# Side-chain swaps in a minibinder for a glutaredoxin domain

The target is a glutaredoxin domain-containing protein from Candidatus Methanosuratincola.

Target sequence: MKIEFFTSETCANCKMLKKHLRAVLGEIGEDYDKVVLEKSIENSEVLAELLMLNIDSVPIIRIGEDIFGWEKLKDRASLKKILMDHKNDFR

Starting minibinder: NEEEEEEAKKFILDRLDKIIKLIKKWRRMLLGEDEDEEEVDKKLDKILEEQKKEVEKEENPSKNIEENLFRTAKLLVDELKEIKEEKKKKN

This is the structural model for those sequences.
Amino acid sequence: MKIEFFTSETCANCKMLKKHLRAVLGEIGEDYDKVVLEKSIENSEVLAELLMLNIDSVPIIRIGEDIFGWEKLKDRASLKKILMDHKNDFR
Amino acid sequence: NEEEEEEAKKFILDRLDKIIKLIKKWRRMLLGEDEDEEEVDKKLDKILEEQKKEVEKEENPSKNIEENLFRTAKLLVDELKEIKEEKKKKN
Repeated sequence: MKIEFFTSETCANCKMLKKHLRAVLGEIGEDYDKVVLEKSIENSEVLAELLMLNIDSVPIIRIGEDIFGWEKLKDRASLKKILMDHKNDFR
Repeated sequence: NEEEEEEAKKFILDRLDKIIKLIKKWRRMLLGEDEDEEEVDKKLDKILEEQKKEVEKEENPSKNIEENLFRTAKLLVDELKEIKEEKKKKN
């Protein structure tokens, strides 16, 4: 199962999250390129998926049934806890 | 049964009303705030109304709930993407 990272090319928070996500995954022994599936809203099917999920912004991380927005993702400690709590799910 | 199909139709129509509100919020983030937003929203509203008419015609909407929602979401996103590309060319 992969970490779904809903992002945009022009989103500053998304760029910041990408840097933090890569760093924190490295700290817990995971390879970003292996466990993260980037889903960019420039692909219309990705944005349509967000509409179906009733989501109104990026960045978004989905792991299994759990969806996390910027409020929880902007804090590095919160991001690390989320990833550690789900570490067994994305292998 | 007919009661179940009417409930499915109502659910689809109610969800489409939420999707139009969401895409208009996404429109503001993707295109910015300029004088064209009323014209863009009119185009999106036209697509929504045409899709609602298609839902009203459907014999077995309970079998096509996700399909009806995704079809409309995709049409709205494609229109928004087309408008964005037209605006990009003018700059």

All structures and binding outcomes here are computed predictions, not laboratory measurements.

## Round 1: V77A

Q: I hope you don't mind my asking, but does V77A reduce the binder's predicted hold on the target?

A: No, the modelled hold becomes firmer. On the binder's third helix, valine meets the target's S44, L47 and A48. Alanine keeps the first two, while binder K74 picks up A48. The smaller side chain may let the helices sit closer. This design becomes the current lead.

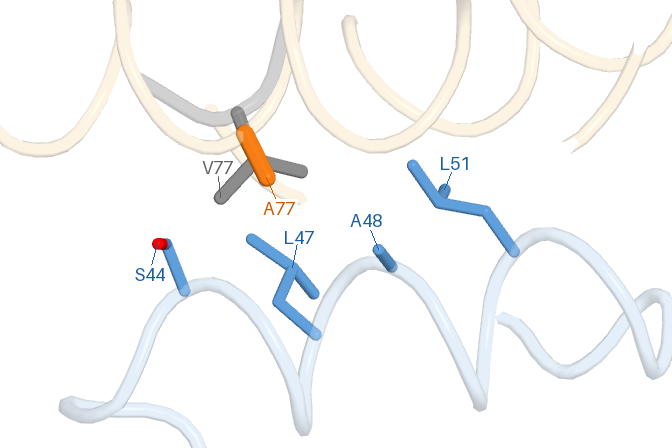
V77A beside target S44, L47, A48 and L51, with the old side chain gray, the new one orange and target residues blue. Each close-up shows one of several predicted models, with close polar atoms joined by dashes; the text follows the consensus of the predictions, so the two can differ.

## Round 2: K81L

Q: Up, down, or flat: predicted binding after K81L?

A: Up. One turn further along, lysine only grazes the target's E42 and S44. Leucine rests against both and reaches L47, and binder K74 gains a hydrogen bond to S44. A nonpolar side chain probably covers L47 better. The swap is carried forward.

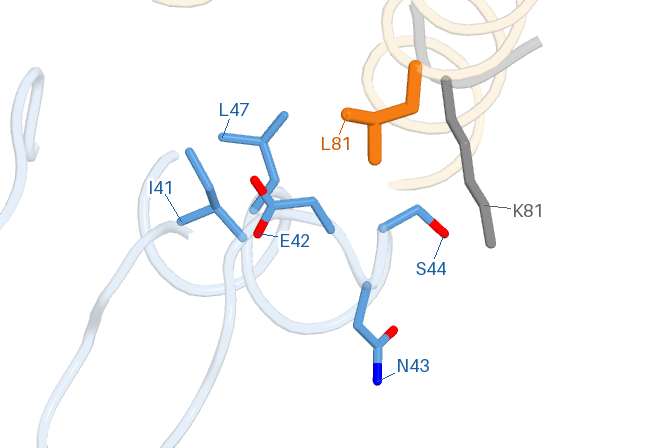
K81L with target I41, E42, N43, S44 and L47.

## Round 3: L22I

Q: Does L22I confer improved recognition of the target in the model?

A: No; predicted recognition is unaffected. On the first helix, leucine touches the target's L51, N54, I55 and D56. Isoleucine loses only I55, apparently a dispensable contact. L22 stays.

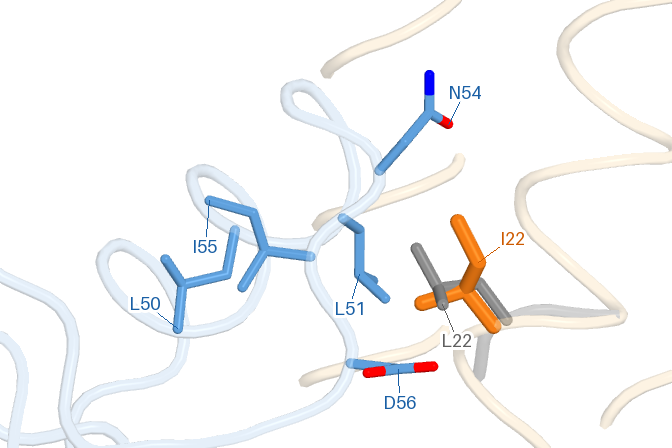
L22I with target L50, L51, N54, I55 and D56.

## Round 4: I23V

Q: If you have time, could you check whether I23V gives the target a stronger predicted partner than the current lead?

A: No, an equivalent one. Valine is a carbon shorter but still reaches the target's L51. A salt bridge appears between binder K84 and target E42, without evident benefit. I23 stays.

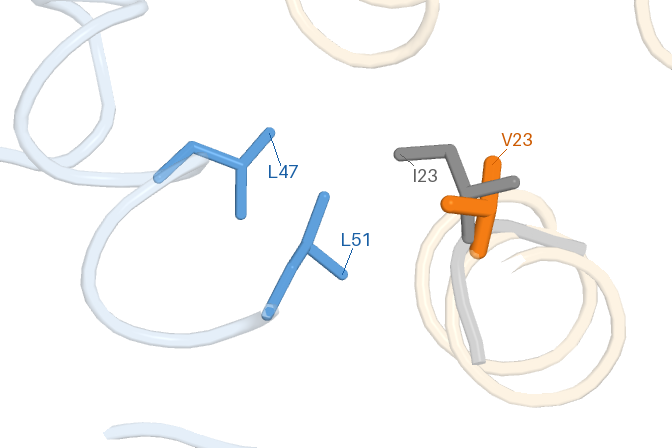
I23V with target L47 and L51.

## Round 5: L69F

Q: Would you kindly let me know whether L69F is predicted to improve on the current lead?

A: No, it is a step backward. Both side chains lie against the target's M52 from the third helix, and binder K25 and L30 even gain contacts. The contacts don't explain the loss, though the ring may be too bulky. L69 stays.

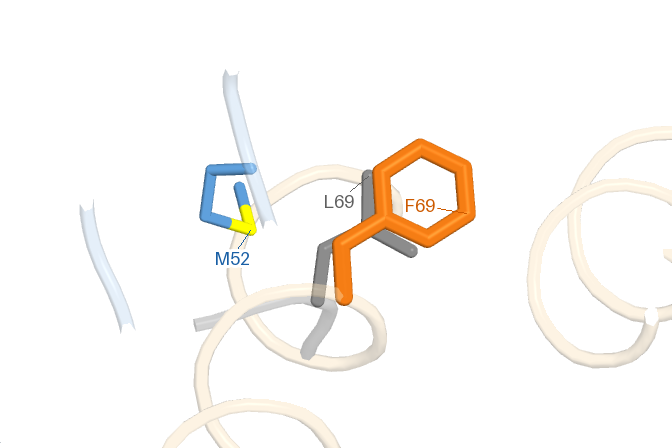
L69F beside target M52.

## Round 6: W26Y

Q: May I ask whether W26Y reduces the predicted hold on the target?

A: No, the modelled hold is unaffected. From the first helix, tryptophan spans the target's I41, L47, L50 and I55 through V58, hydrogen-bonding to the I55 backbone. Tyrosine keeps that bond, adds one to the S57 backbone, and trades L50 and V58 for L51. Gains and losses among neighboring residues seem to balance too. W26 stays.

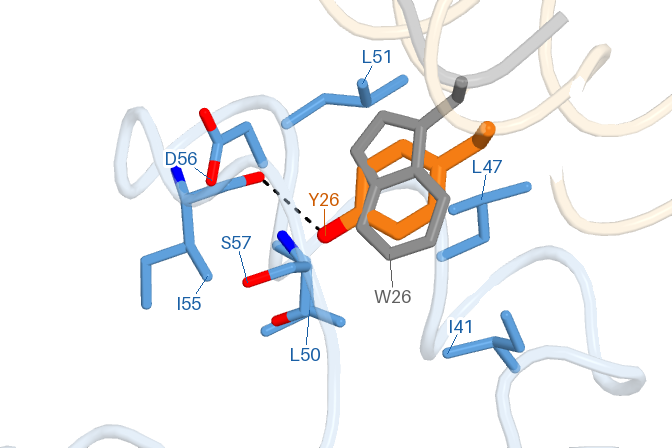
W26Y among target I41, L47, L50, L51, I55, D56 and S57.

## Round 7: W26F

Q: Up, down, or flat: computed binding after W26F?

A: Flat. Phenylalanine gives up the hydrogen bond to target I55 but covers nearly the same patch, gaining L51 and leaving V58 to binder M29. Aromatic coverage appears to matter more than that bond. The current lead is unchanged.

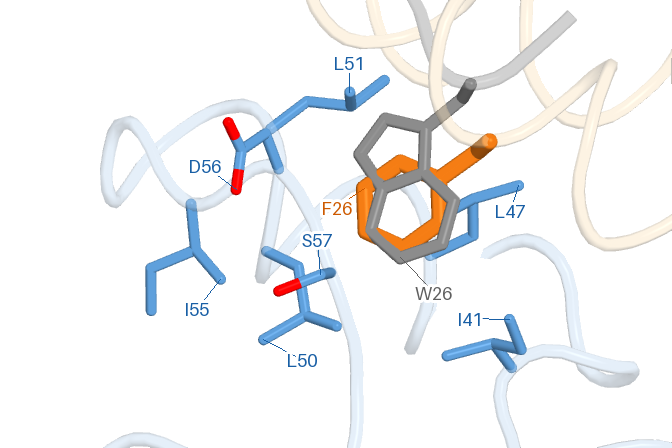
W26F among target I41, L47, L50, L51, I55, D56 and S57.

## Round 8: K25L

Q: Does K25L confer improved predicted recognition of the target?

A: No; it is unaffected. This first-helix lysine forms a salt bridge with the target's D56, which leucine hardly reaches. Exposed charge pairs often contribute little because water competes for them, as may happen here. K25 stays.

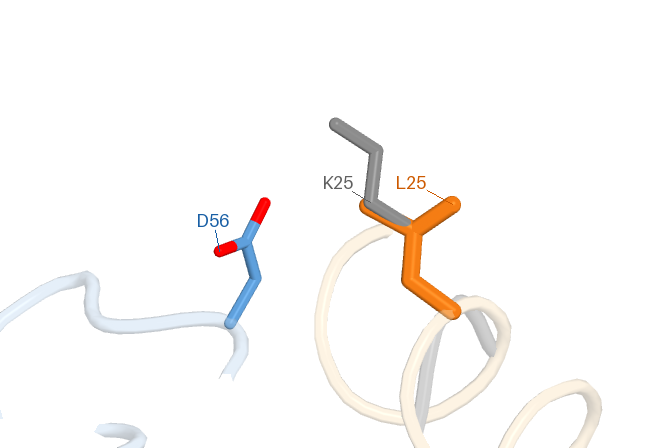
K25L near target D56.

## Round 9: L30I

Q: Could you check whether L30I gives the target a stronger predicted partner?

A: No, an equivalent one. Leucine on the first helix brushes the target's I41 and L47, whereas isoleucine settles against I41. Binder I23 gains contact with L47 as L81 loses it, perhaps an even exchange. L30 stays.

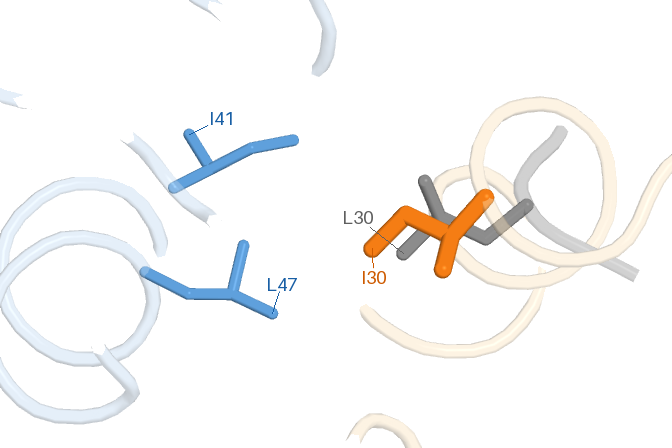
L30I with target I41 and L47.

## Round 10: R15F, M29N and A77Y

Q: Is the variant with R15F, M29N and A77Y predicted to be an improvement on the current lead?

A: No, it is a large step backward, and the model cannot place it reliably on the target. In the current lead, R15 hydrogen-bonds to the target's M52 backbone, M29 touches S57, and A77 meets S44 and L47. Phenylalanine cannot make that bond, asparagine is shorter and polar, and tyrosine could crowd a site where alanine outdoes valine. Any could be responsible, and all are dropped.

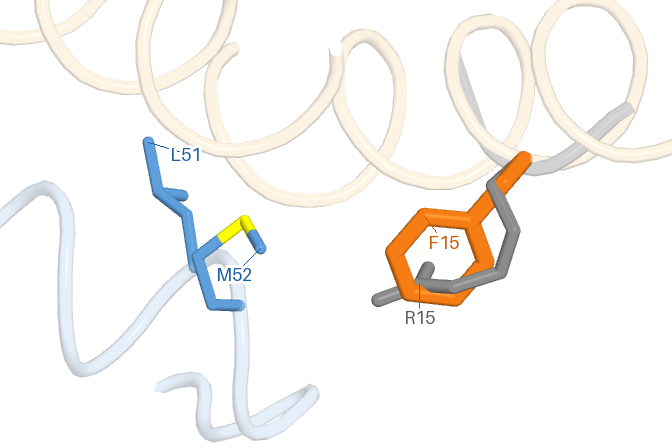
R15F near target L51 and M52, with the variant laid onto the earlier design's pose.

## Round 11: K25F

Q: If you don't mind my asking, does K25F reduce the predicted hold?

A: No, it is unaffected. The ring leans on the target's D56 in place of the salt bridge. Together with K25L, this suggests the charge is optional. K25 stays.

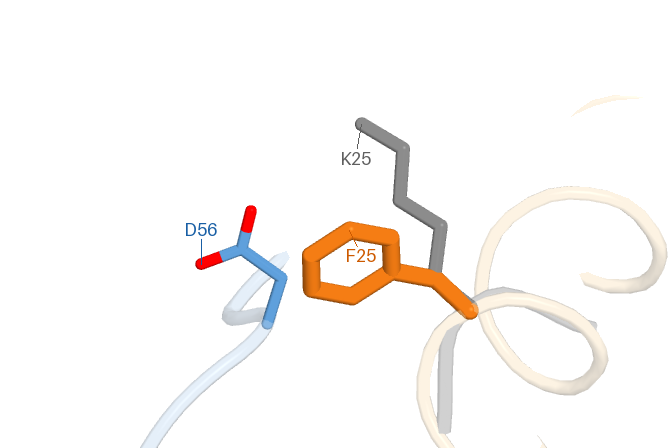
K25F beside target D56.

## Round 12: W26F, F70Y and K84Y

Q: Up, down, or flat: predicted binding after W26F, F70Y and K84Y?

A: Up. F26 covers the same target patch as in round 7. On the third helix, Y70 keeps phenylalanine's contacts with target A48 and M52. K84 only skims target E42, but Y84 lies against E42 and T10 and hydrogen-bonds to E9, extending the interface to another loop.

Since W26F alone makes little difference, the tyrosines are likelier contributors, though neither is tested separately. All three swaps enter the current lead.

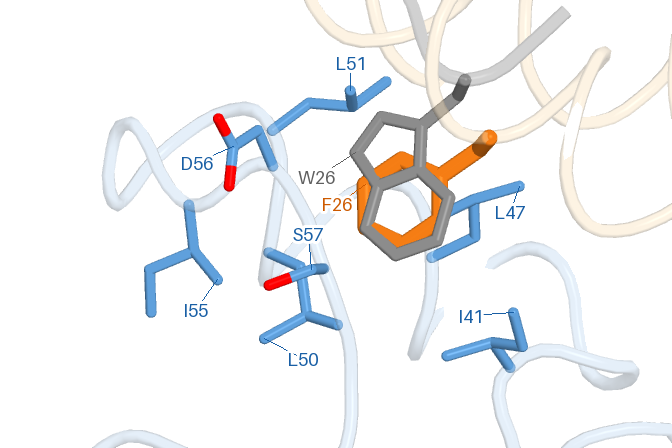
W26F among target I41, L47, L50, L51, I55, D56 and S57.

## Round 13: L22A

Q: Does L22A confer improved recognition in the model?

A: No; predicted recognition is unaffected. Alanine keeps the target's D56 but loses L51 and N54, and binder F26 loses target L50. As with L22I, trimming these contacts seems to cost little. L22 stays.

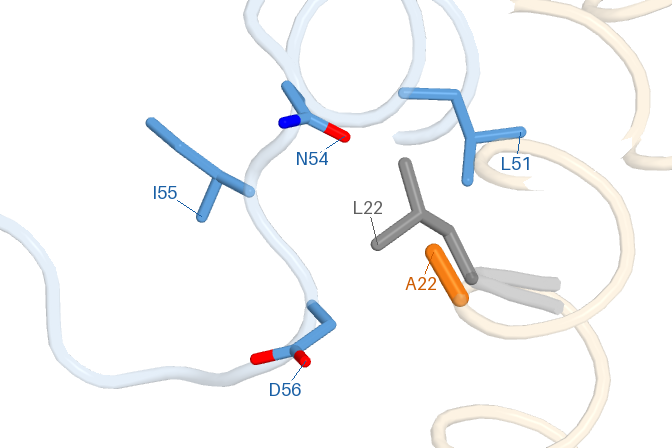
L22A with target L51, N54, I55 and D56.

## Round 14: D14E, R28K and K74L

Q: If you have time, could you check whether D14E, R28K and K74L make a stronger predicted partner?

A: No, an equivalent one. The two first-helix swaps preserve charge and make no lasting target contact. L74 meets the target's S44, E45 and A48 just as lysine does, suggesting that the carbon chain suffices. None is kept.

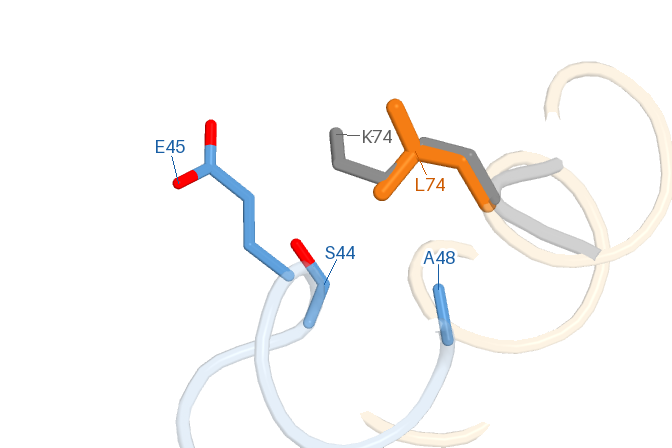
K74L with target S44, E45 and A48.

## Round 15: E2N, L31I and L48F

Q: Would you kindly tell me whether E2N, L31I and L48F are predicted to improve on the current lead?

A: No, the two are roughly equal. Binder positions 2 and 31 on the first helix and 48 on the second do not engage the target before or after, which probably explains the tie. None is kept.

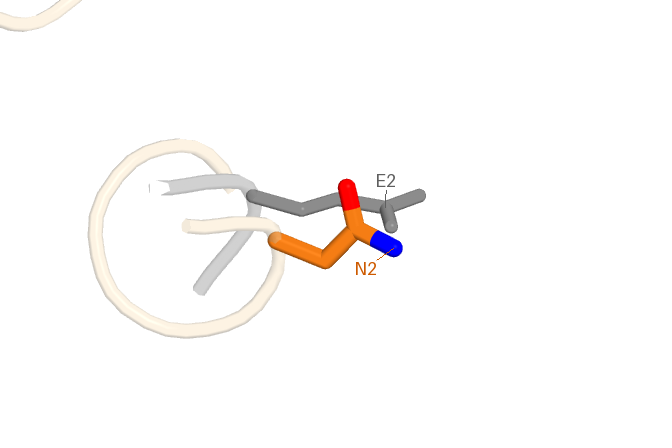
E2N, with no target residue close enough to draw.

## Round 16: N68T

Q: Forgive my asking, but does N68T reduce the predicted hold?

A: No, it is unaffected. Although this position is on the third helix beside L69, neither asparagine nor threonine stays in touch with the target. N68 remains.

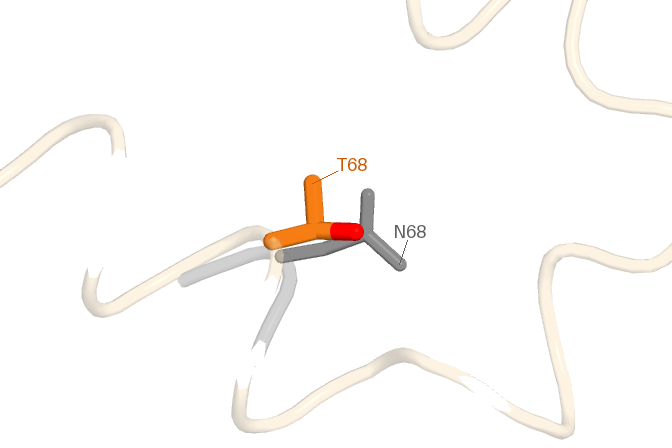
N68T, with no target residue near enough to show.

## Round 17: L30N, A73I and K74V

Q: Up, down, or flat: modelled binding after L30N, A73I and K74V?

A: Down, by a lot. N30 leaves the target's I41, touches S57 and hydrogen-bonds to the D56 and V58 backbones. I73 keeps alanine's contacts with target A48, L51 and M52, while V74 loses E45 and scarcely reaches S44 and A48.

Binder I19, I23 and F26 also lose target L51, L47 and I55, respectively. Extra bulk at 73 may pry the helices apart, and new polar bonds may not repay lost nonpolar contact, but no swap is isolated. All are dropped.

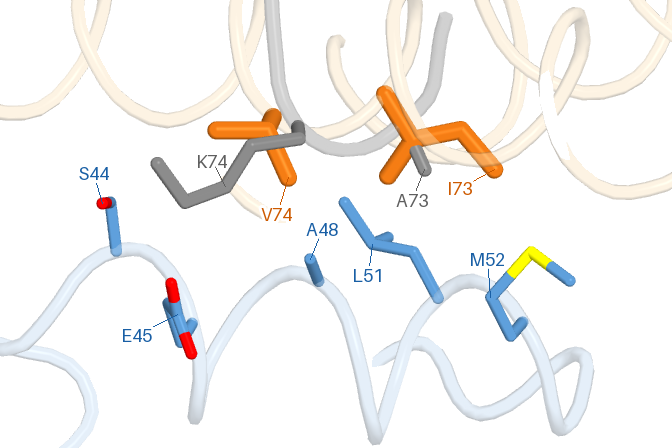
A73I and K74V with target S44, E45, A48, L51 and M52.

## The resulting design

The best design comes from round 12. It carries W26F, F70Y, V77A, K81L and K84Y, and is predicted to bind far better than the start, with a confidently modelled interface.

Final sequence: NEEEEEEAKKFILDRLDKIIKLIKKFRRMLLGEDEDEEEVDKKLDKILEEQKKEVEKEENPSKNIEENLYRTAKLLADELLEIYEEKKKKN

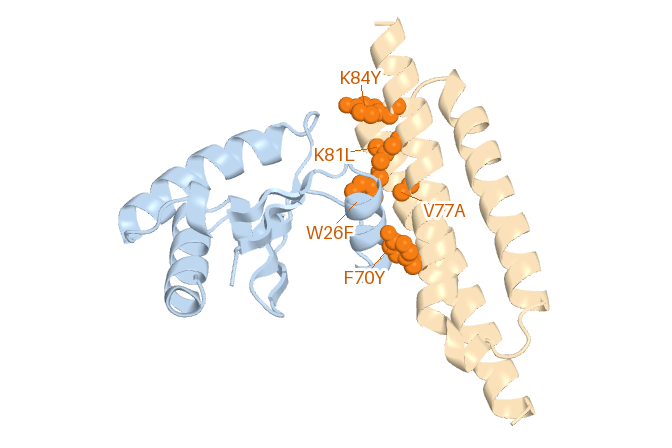
The final complex, with the target pale blue, the binder pale orange and side chains that differ from the start as orange spheres.

## What this target wants

The predictions favor nonpolar coverage of the target's helix from S44 to M52 and its flanking loops. Binder position 26 has the broadest reach, and tryptophan, tyrosine and phenylalanine serve about equally there. Medium-sized nonpolar side chains at 23 and 30 support it, while 22 and 25 are permissive.

On the third helix, the model prefers alanine at 77, leucine at 81 by target L47, and leucine over phenylalanine at 69 by target M52. Lysine or leucine fits at 74. Tyrosines at 70 and 84, the latter reaching target E9, are favored as part of a combination.

The predictions caution against added bulk at 73 or 77, valine at 74, asparagine at 29 or 30, and losing R15's hydrogen bond to target M52. Those warnings rest mostly on grouped swaps, so each is tentative.